# Sequence changes in a nanobody directed at a DsbA family protein

Target, a bacterial DsbA family protein: MSKLRVPVGPHDHIRGPANAAVTLVEYGDYQCPYCAAAHPVVRMLEGRYSSVLRLVYRHFPLVEVHPFAVIAAETAEYAGENGRFWEMHDAIFANNHRLSPQLLFALAGTLGLSQLGLRDSIEHSRHADKIQSDFMGGVRSGVNGTPTFFINGQRHDGGFNLPEMSAAVDDALQTVAPAH

Starting nanobody: QVQLVESGGGLVQAGGSLRLSCAASGSTSGLSFMGWYRQAPGKQRELVAAIVSVGWTAYADSVKGRFTISRGNAKNTVYLQMNSLSVEDTAVYYCAANRFTPAPGGYGRDEWAYWGQGTQVTVSS

Modelled complex:
Amino acid sequence: MSKLRVPVGPHDHIRGPANAAVTLVEYGDYQCPYCAAAHPVVRMLEGRYSSVLRLVYRHFPLVEVHPFAVIAAETAEYAGENGRFWEMHDAIFANNHRLSPQLLFALAGTLGLSQLGLRDSIEHSRHADKIQSDFMGGVRSGVNGTPTFFINGQRHDGGFNLPEMSAAVDDALQTVAPAH
Amino acid sequence: QVQLVESGGGLVQAGGSLRLSCAASGSTSGLSFMGWYRQAPGKQRELVAAIVSVGWTAYADSVKGRFTISRGNAKNTVYLQMNSLSVEDTAVYYCAANRFTPAPGGYGRDEWAYWGQGTQVTVSS
Repeated sequence: MSKLRVPVGPHDHIRGPANAAVTLVEYGDYQCPYCAAAHPVVRMLEGRYSSVLRLVYRHFPLVEVHPFAVIAAETAEYAGENGRFWEMHDAIFANNHRLSPQLLFALAGTLGLSQLGLRDSIEHSRHADKIQSDFMGGVRSGVNGTPTFFINGQRHDGGFNLPEMSAAVDDALQTVAPAH
Repeated sequence: QVQLVESGGGLVQAGGSLRLSCAASGSTSGLSFMGWYRQAPGKQRELVAAIVSVGWTAYADSVKGRFTISRGNAKNTVYLQMNSLSVEDTAVYYCAANRFTPAPGGYGRDEWAYWGQGTQVTVSS
């Protein structure tokens, strides 16, 4: 069974309670249609388990098949410099079907971010080390495609629909809080 | 399917160097990842070095600065240059390759990865 090999740490993008009993780690690709399909399910899980679940997102761009995946990851990291990672993350996945460099610059503008700053970030690959570290950490953890989810360090091998993901979160909660 | 054939292993004295090669054949179009794993007796297989087609590389901490992974011109061959070898580097070294693909939920867990048969590297003190 594949286990998360890179612990959640201070350089991760985390949304949800700091003391969450369940940590959901997603390795994803902004140009992946399966990741885009999973996004509303993840948002519903965040809502349903809002007091006990936190989301960690890590980049796993499928560079061989998705020409805009890296530039989209750069854009989210650039937004993160300005405290807007999650707004950009959500916006990119909401527009997955029309992803392009022009879209990414438009989203940056909509979020009030400097488009010249974004161009500089992309041109100089300012976030390449973070994106590359996320990707290779995924490889070490047995990630071989996207999306891949880990729940409290254990790879989720079921479907990413709401019933199966909810059952996996419930099982993780039961493990952390022993039943009488 | 893809076949991976390693070469270049053998016996070497501590402080010495070896160069491992891995040639991929068969349906090699679209291989995103090639790399080297090693397994010492009684230990789990561990990643040593990896390279993807766009030139990204990663190394295990224990080999950083001593080992270098590279691809040949045709991108069907990877090399592992191993310098400053020590007895702790003694292991069977496996070439691995994969196509990273979008995976629907419920399909990633039994990823098919291509593995070579392994080549023995023995470092004598």

The site combines a helical face of the target, bearing Gln132, Phe135, Met136, Val139 and Arg140, with Tyr34 and the loops around Glu64, Asn144 and Arg155. The nanobody's CDR1 and CDR2 loops meet the helix and the Glu64 loop, while CDR3 reaches across to Tyr34 and the other two loops. Residues are numbered sequentially along each chain, not by an antibody scheme.

All structures and outcomes described here are computed, not measured. Each mutant is made from the incumbent, the best design up to that point, and compared with it.

## Phe33Tyr and Gly108Arg

Together, Phe33Tyr and Gly108Arg are predicted to be tolerated, with no clear gain, so the starting design remains the incumbent. In CDR1, tyrosine rests against target Val139 as phenylalanine does. In CDR3, the Gly108 backbone hydrogen-bonds to target Asn144, whereas arginine only grazes that residue.

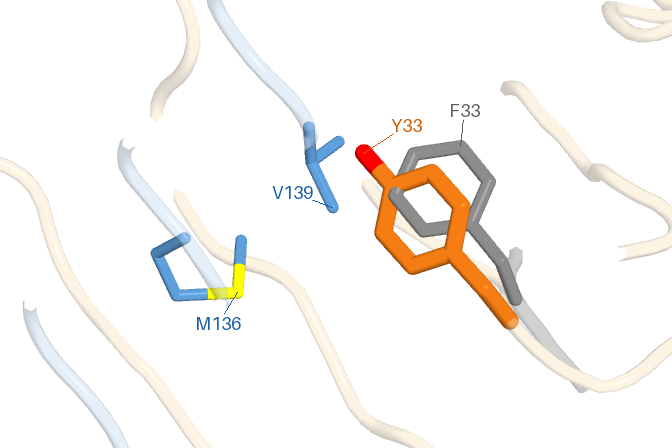
Phe33Tyr beside target Met136 and Val139, with the old side chain in gray, the new one in orange and target residues in blue. Dashes in these pictures mark polar contacts in a single prediction; the text counts only contacts that most of the models share.

## Ser53Thr and Arg109Asp

Predicted affinity falls with Ser53Thr and Arg109Asp, and neither is kept. In the incumbent, CDR2 Ser53 hydrogen-bonds to target Glu64, and CDR3 Arg109 to target Arg155 and the Asp157 backbone. The mutant cannot be placed reliably. A carboxylate near Asp157 could be repelled, or threonine's extra methyl could crowd Glu64, but the effects cannot be separated.

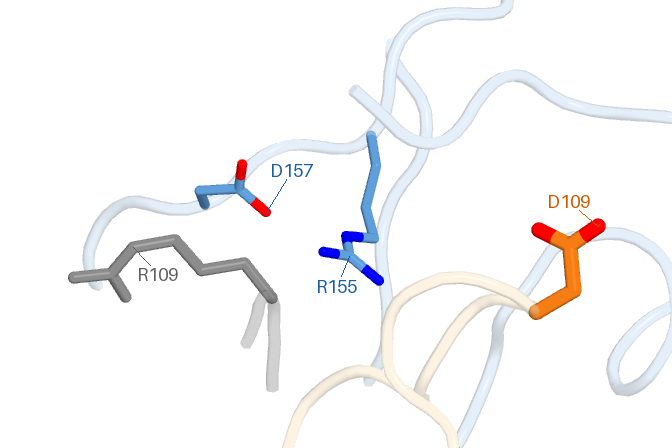
Arg109Asp near target Arg155 and Asp157, with the mutant laid onto the earlier design's pose.

## Pro104Lys

Pro104Lys is predicted to impair binding and is set aside. This CDR3 proline lies against target Tyr34, and with lysine the binding geometry is uncertain. The proline ring may offer a compact surface to the tyrosine that lysine does not replace.

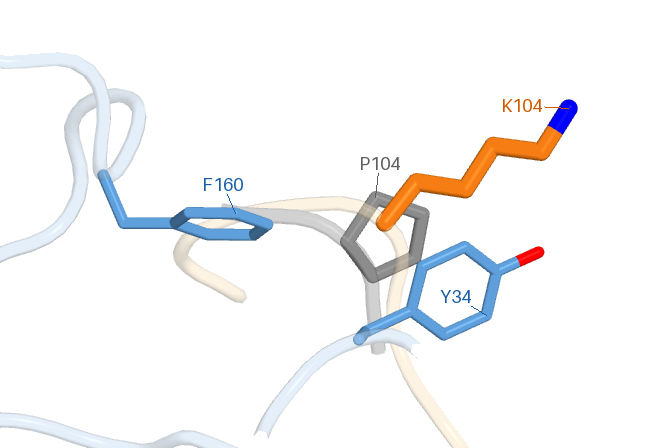
Pro104Lys with target Tyr34 and Phe160.

## Ala50Tyr

The CDR2 change Ala50Tyr is predicted to be severely damaging, so alanine stays. Ala50 only brushes target Met136, and the mutant yields no dependable model of the complex. Light contact need not mean spare room, and an aromatic ring is probably too large here.

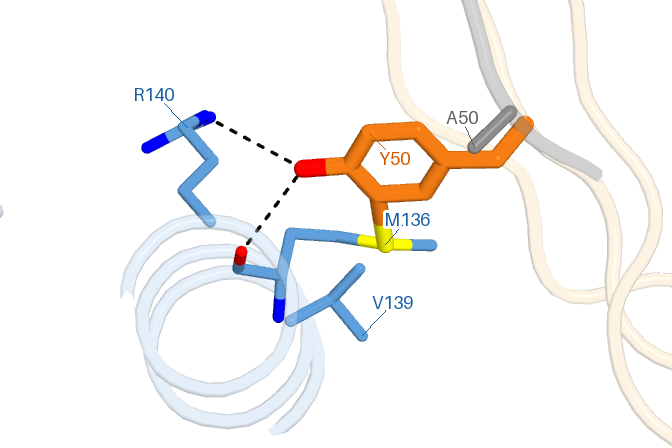
Ala50Tyr with target Met136, Val139 and Arg140.

## Ala58Asp and Gly108Arg

With Ala58Asp and Gly108Arg the modelled interface improves, and this mutant becomes the incumbent. In CDR2, Asp58 retains alanine's contact with target Met136 and adds a salt bridge to Arg140. Arg108 again gives up the backbone hydrogen bond to target Asn144, while binder Trp56 gains contact with target Ile131. The charge pair is a plausible explanation, but neither change is tested alone, and both are carried forward.

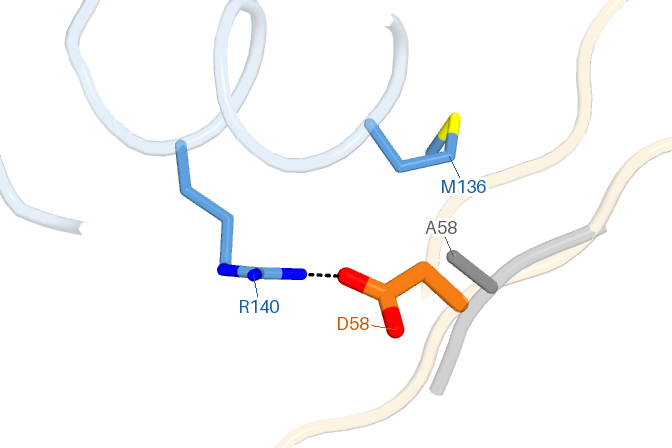
Ala58Asp with target Met136 and Arg140.

## Ser32Tyr and Phe100Tyr

Combining Ser32Tyr with Phe100Tyr lowers predicted affinity, and the incumbent stands. CDR1 residue 32 moves from target Glu64 to Leu62 and the Asn144 backbone. CDR3 residue 100 leaves target Phe60, Phe135, Val139 and Asn144 for Leu62 and Val65. The nanobody shifts, and its Thr101 and Ala103 lose their backbone hydrogen bonds to target Thr146. Either added bulk at 32 or a hydroxyl in the largely nonpolar surroundings of 100 could be responsible.

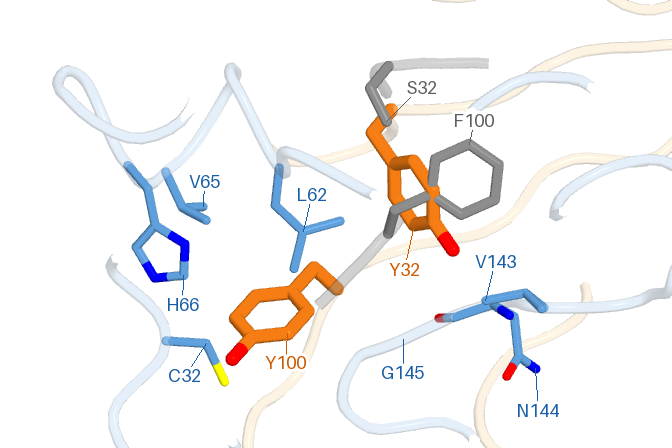
Ser32Tyr and Phe100Tyr among target residues including Leu62, Val65 and Asn144.

## Ala103Gly

The modelled interface deteriorates with Ala103Gly, which is not retained. This CDR3 position keeps its backbone hydrogen bond to target Thr146, and its neighbours even gain contacts with target His66, Pro147 and Phe160. The contacts do not explain the decline, though glycine may make the loop costlier to hold in place.

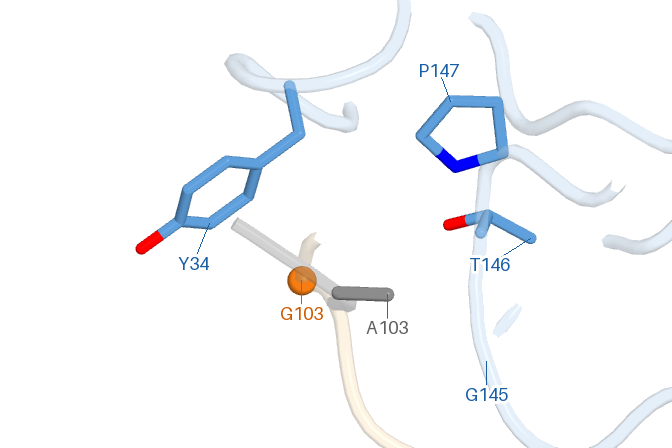
Ala103Gly with target Tyr34, Gly145, Thr146 and Pro147.

## Phe33Met

Phe33Met is predicted to be damaging and is dropped. Methionine still meets target Val139, but contacts rearrange elsewhere. Despite some new packing, binder Thr101 loses its backbone hydrogen bond to target Thr146, and binder Pro102 parts from target Tyr34. A flexible side chain may support the neighbouring loops less well.

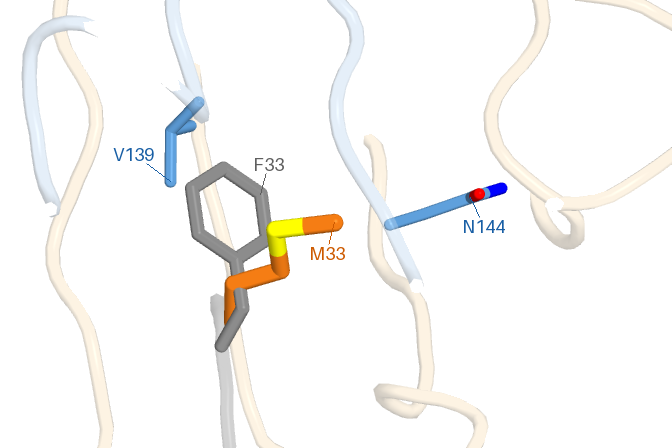
Phe33Met with target Val139 and Asn144.

## Phe33His

Predicted affinity falls sharply with Phe33His, leaving the incumbent in place. No trustworthy arrangement of the complex emerges. The polar imidazole is probably a poor substitute for a phenyl ring against the methyl groups of target Val139.

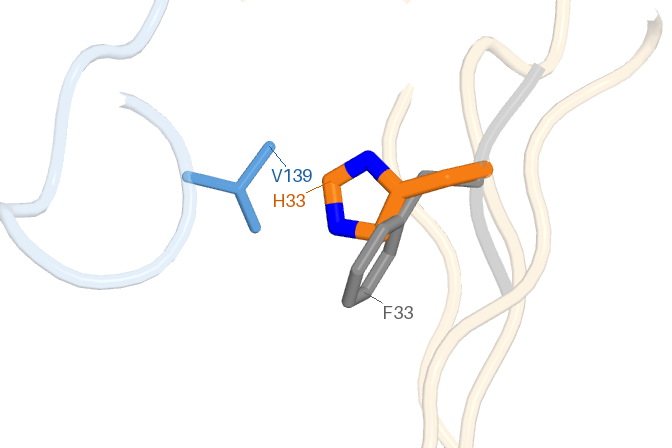
Phe33His with target Val139.

## Trp56Leu

Trp56Leu is predicted to impair binding greatly and is rejected. The CDR2 tryptophan spans target Pro61, Ile131, Gln132 and Phe135, whereas the mutant's position on the target is unresolved. Leucine is also hydrophobic, which suggests that the breadth of the indole ring matters.

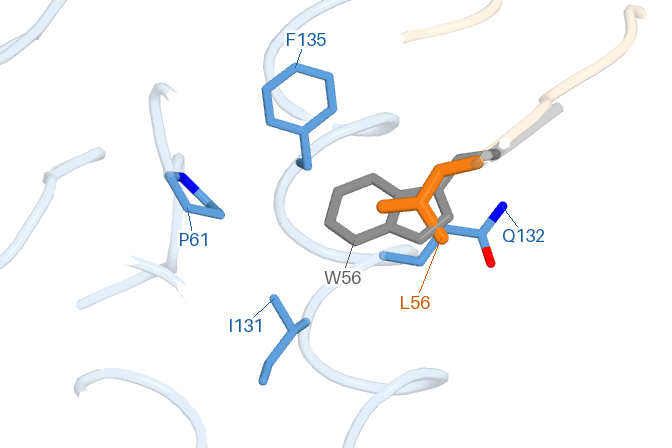
Trp56Leu with target Pro61, Ile131, Gln132 and Phe135.

## Pro102Ser

With Pro102Ser, predicted affinity falls, so proline is retained. This CDR3 residue sits against target Tyr34 and Leu62, which serine only skims. Binder Leu47 and Trp112 gain contacts with the target helix, while Trp56 loses target Ile131. The gains apparently do not make up for proline's nonpolar surface and rigidity.

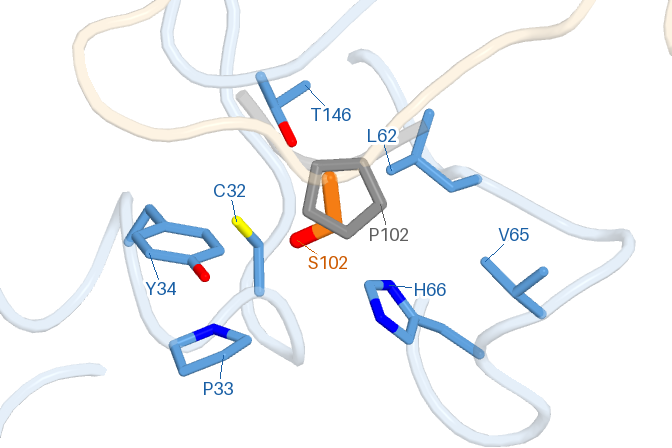
Pro102Ser among target residues including Tyr34, Leu62 and His66.

## Phe33Ile

Predicted affinity rises substantially with Phe33Ile, making this mutant the incumbent. Isoleucine keeps the contact with target Val139, and binder Asn98 gains a hydrogen bond to target Asn144. Given the tyrosine, methionine and histidine mutants, hydrophobicity alone seems insufficient to explain the gain. A compact, branched side chain may fit Val139 while letting CDR3 settle.

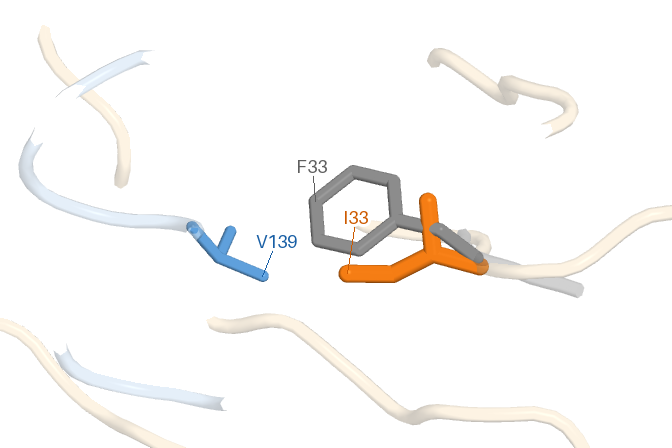
Phe33Ile with target Val139.

## Val52Thr

Val52Thr is predicted to be advantageous and is carried forward. At this CDR2 position, both residues lie against target Phe135 and Met136. Threonine preserves valine's branched shape while exchanging a methyl for a hydroxyl, but no new bond to the target appears, so the contacts leave the gain unexplained.

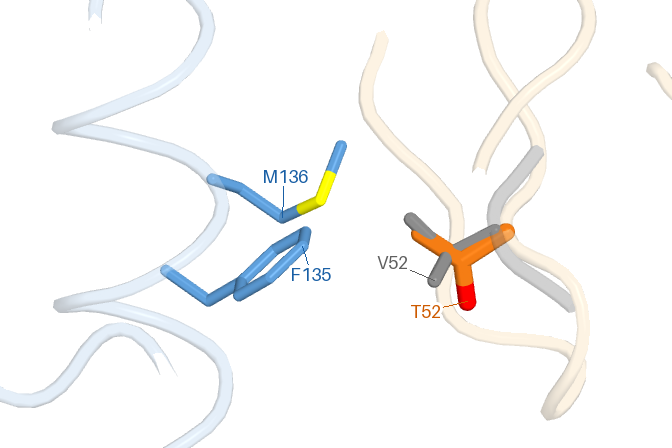
Val52Thr with target Phe135 and Met136.

## Asn98Tyr and Gly106Thr

The modelled interface deteriorates markedly under the CDR3 changes Asn98Tyr and Gly106Thr, and both are discarded. Residue 98 trades its hydrogen bond to target Asn144 for contact with Val139. Residue 106 loses its backbone pairing with target Asp157 and Gly158 and bonds to Asn144 instead. Binder Asp110 also loses its links to target Ser2 and Arg155. New contacts form elsewhere, but disruption of this polar network, by either change, probably outweighs them.

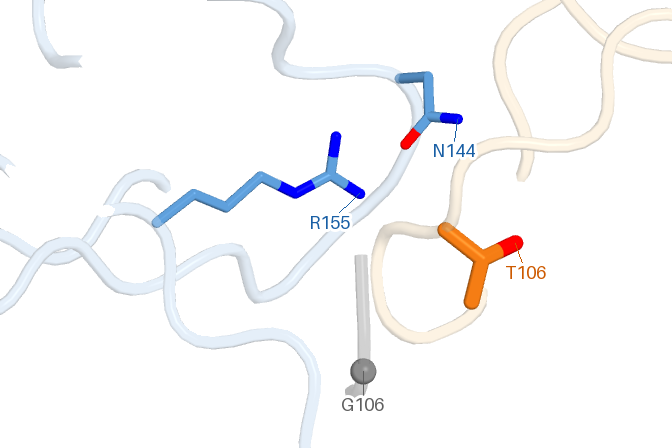
Gly106Thr near target Asn144 and Arg155, with the old binder laid onto the new pose.

## Trp56Arg and Tyr107Gln

Trp56Arg paired with Tyr107Gln is predicted to be highly damaging, and the incumbent holds. Arg56 keeps target Gln132 and forms a salt bridge with Asp129, but loses Phe135. CDR3 residue 107 moves from target Asn144 to Gly158, and binder Asn98 and Thr101 lose their hydrogen bonds to the target. A new charge pair seems unable to offset the lost packing and bonds, although each change's share is unknown.

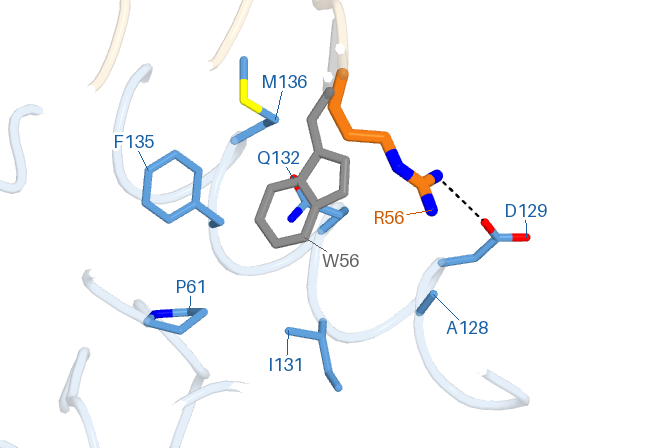
Trp56Arg among target residues including Asp129, Gln132 and Phe135.

## Glu111Ala

Glu111Ala causes a steep fall in predicted affinity and is not adopted. Either residue makes only glancing contact with target Asn144, yet the mutant loses the hydrogen bonds from binder Asn98 to target Asn144 and from binder Asp110 to target Ser2. The glutamate may therefore act indirectly, by organizing CDR3.

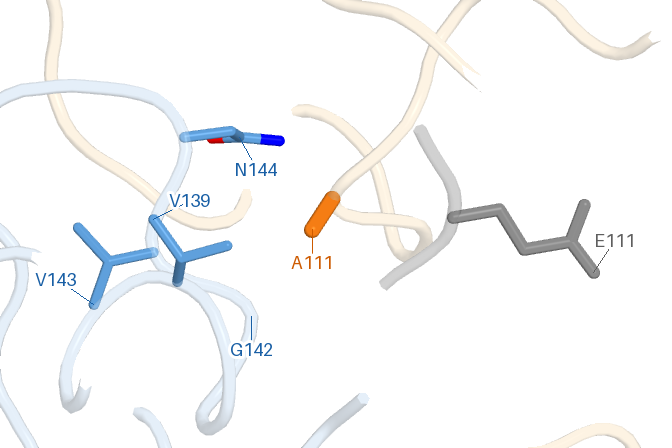
Glu111Ala near target Val139, Gly142, Val143 and Asn144, with the old binder laid onto the new pose.

## Thr52Leu and Trp56Leu

Introducing Thr52Leu and Trp56Leu is predicted to impair binding severely, so neither goes forward. Leu52 keeps threonine's contacts with target Phe135 and Met136, while Leu56 retains Gln132 but no longer reaches Phe135. This agrees with the earlier result for Trp56Leu alone and leaves the effect of Leu52 open.

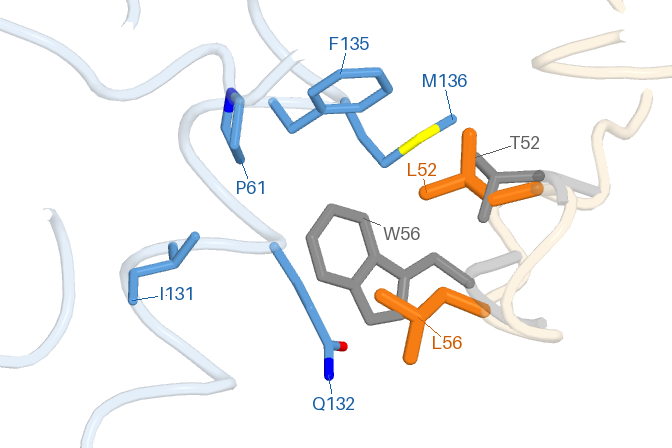
Thr52Leu and Trp56Leu among target residues including Gln132, Phe135 and Met136.

## Pro104Arg and Tyr107Phe

Predicted affinity is essentially unchanged by Pro104Arg with Tyr107Phe, and the incumbent is kept. Arg104 maintains contact with target Tyr34 and adds a hydrogen bond to it. Residue 107 exchanges contact with target Asn144 for backbone pairing with Asp157. Binder Arg108 gains a hydrogen bond to target Thr148, while binder Asn98 loses its bond to Asn144. These gains and losses may roughly cancel.

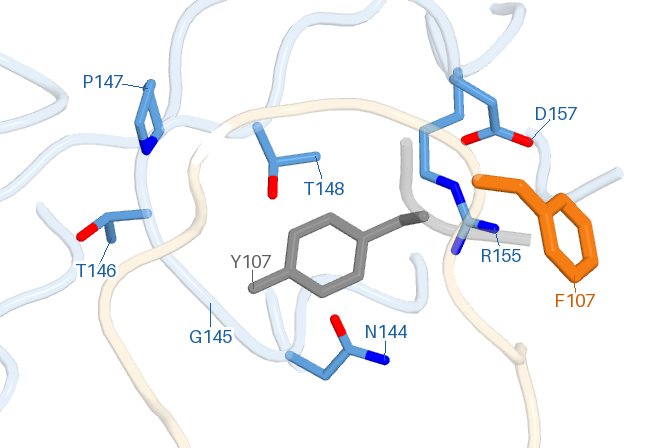
Tyr107Phe among target residues including Asn144, Thr148 and Asp157.

## The best design and what the predictions favor

The best design carries Phe33Ile, Val52Thr, Ala58Asp and Gly108Arg. Its interface is modelled with confidence, and its predicted binding is far better than that of the starting nanobody.

Its sequence: QVQLVESGGGLVQAGGSLRLSCAASGSTSGLSIMGWYRQAPGKQRELVAAITSVGWTDYADSVKGRFTISRGNAKNTVYLQMNSLSVEDTAVYYCAANRFTPAPGGYRRDEWAYWGQGTQVTVSS

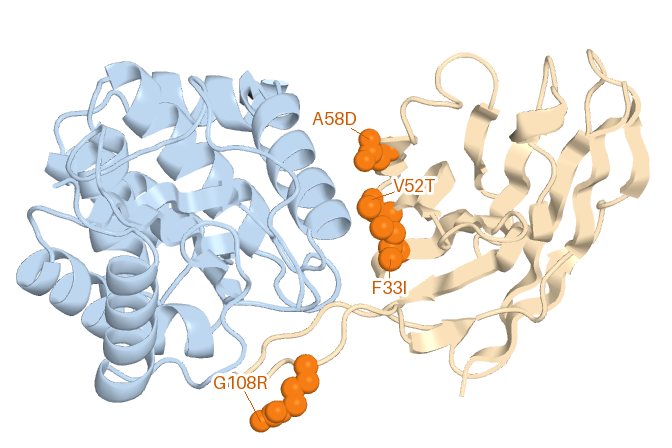
The whole final complex, with the target in pale blue, the binder in pale orange and side chains that differ from the start as orange spheres.

Against the target helix, the predictions favor closely fitted side chains: a branched, nonpolar Ile33 on Val139, a broad Trp56 over Gln132 and Phe135, and threonine in preference to valine at 52. Binder Phe100 fills the nonpolar patch formed by target Phe60, Phe135 and Val139. Nearby, binder Ser32 and Ser53 hydrogen-bond to target Glu64, and binder Asp58 pairs with target Arg140, although its benefit is seen only alongside Arg108.

Along the target loops, the predictions favor a CDR3 that holds its shape. Binder Thr101 and Ala103 pair with the backbone of target Thr146, Gly106 pairs with target Asp157 and Gly158, and Pro102 covers target Tyr34 and Leu62. Binder Asn98 and Asp110 add polar links, apparently supported by Glu111. Positions 104 and 107 allow some variation, accepting arginine and phenylalanine together, though not lysine alone at 104.

The changes to avoid, by these predictions, are a bulky ring at 50, histidine or methionine at 33, loss of the indole at 56, and those likely to loosen CDR3 at 102, 103 or 111, even where the residue itself scarcely meets the target.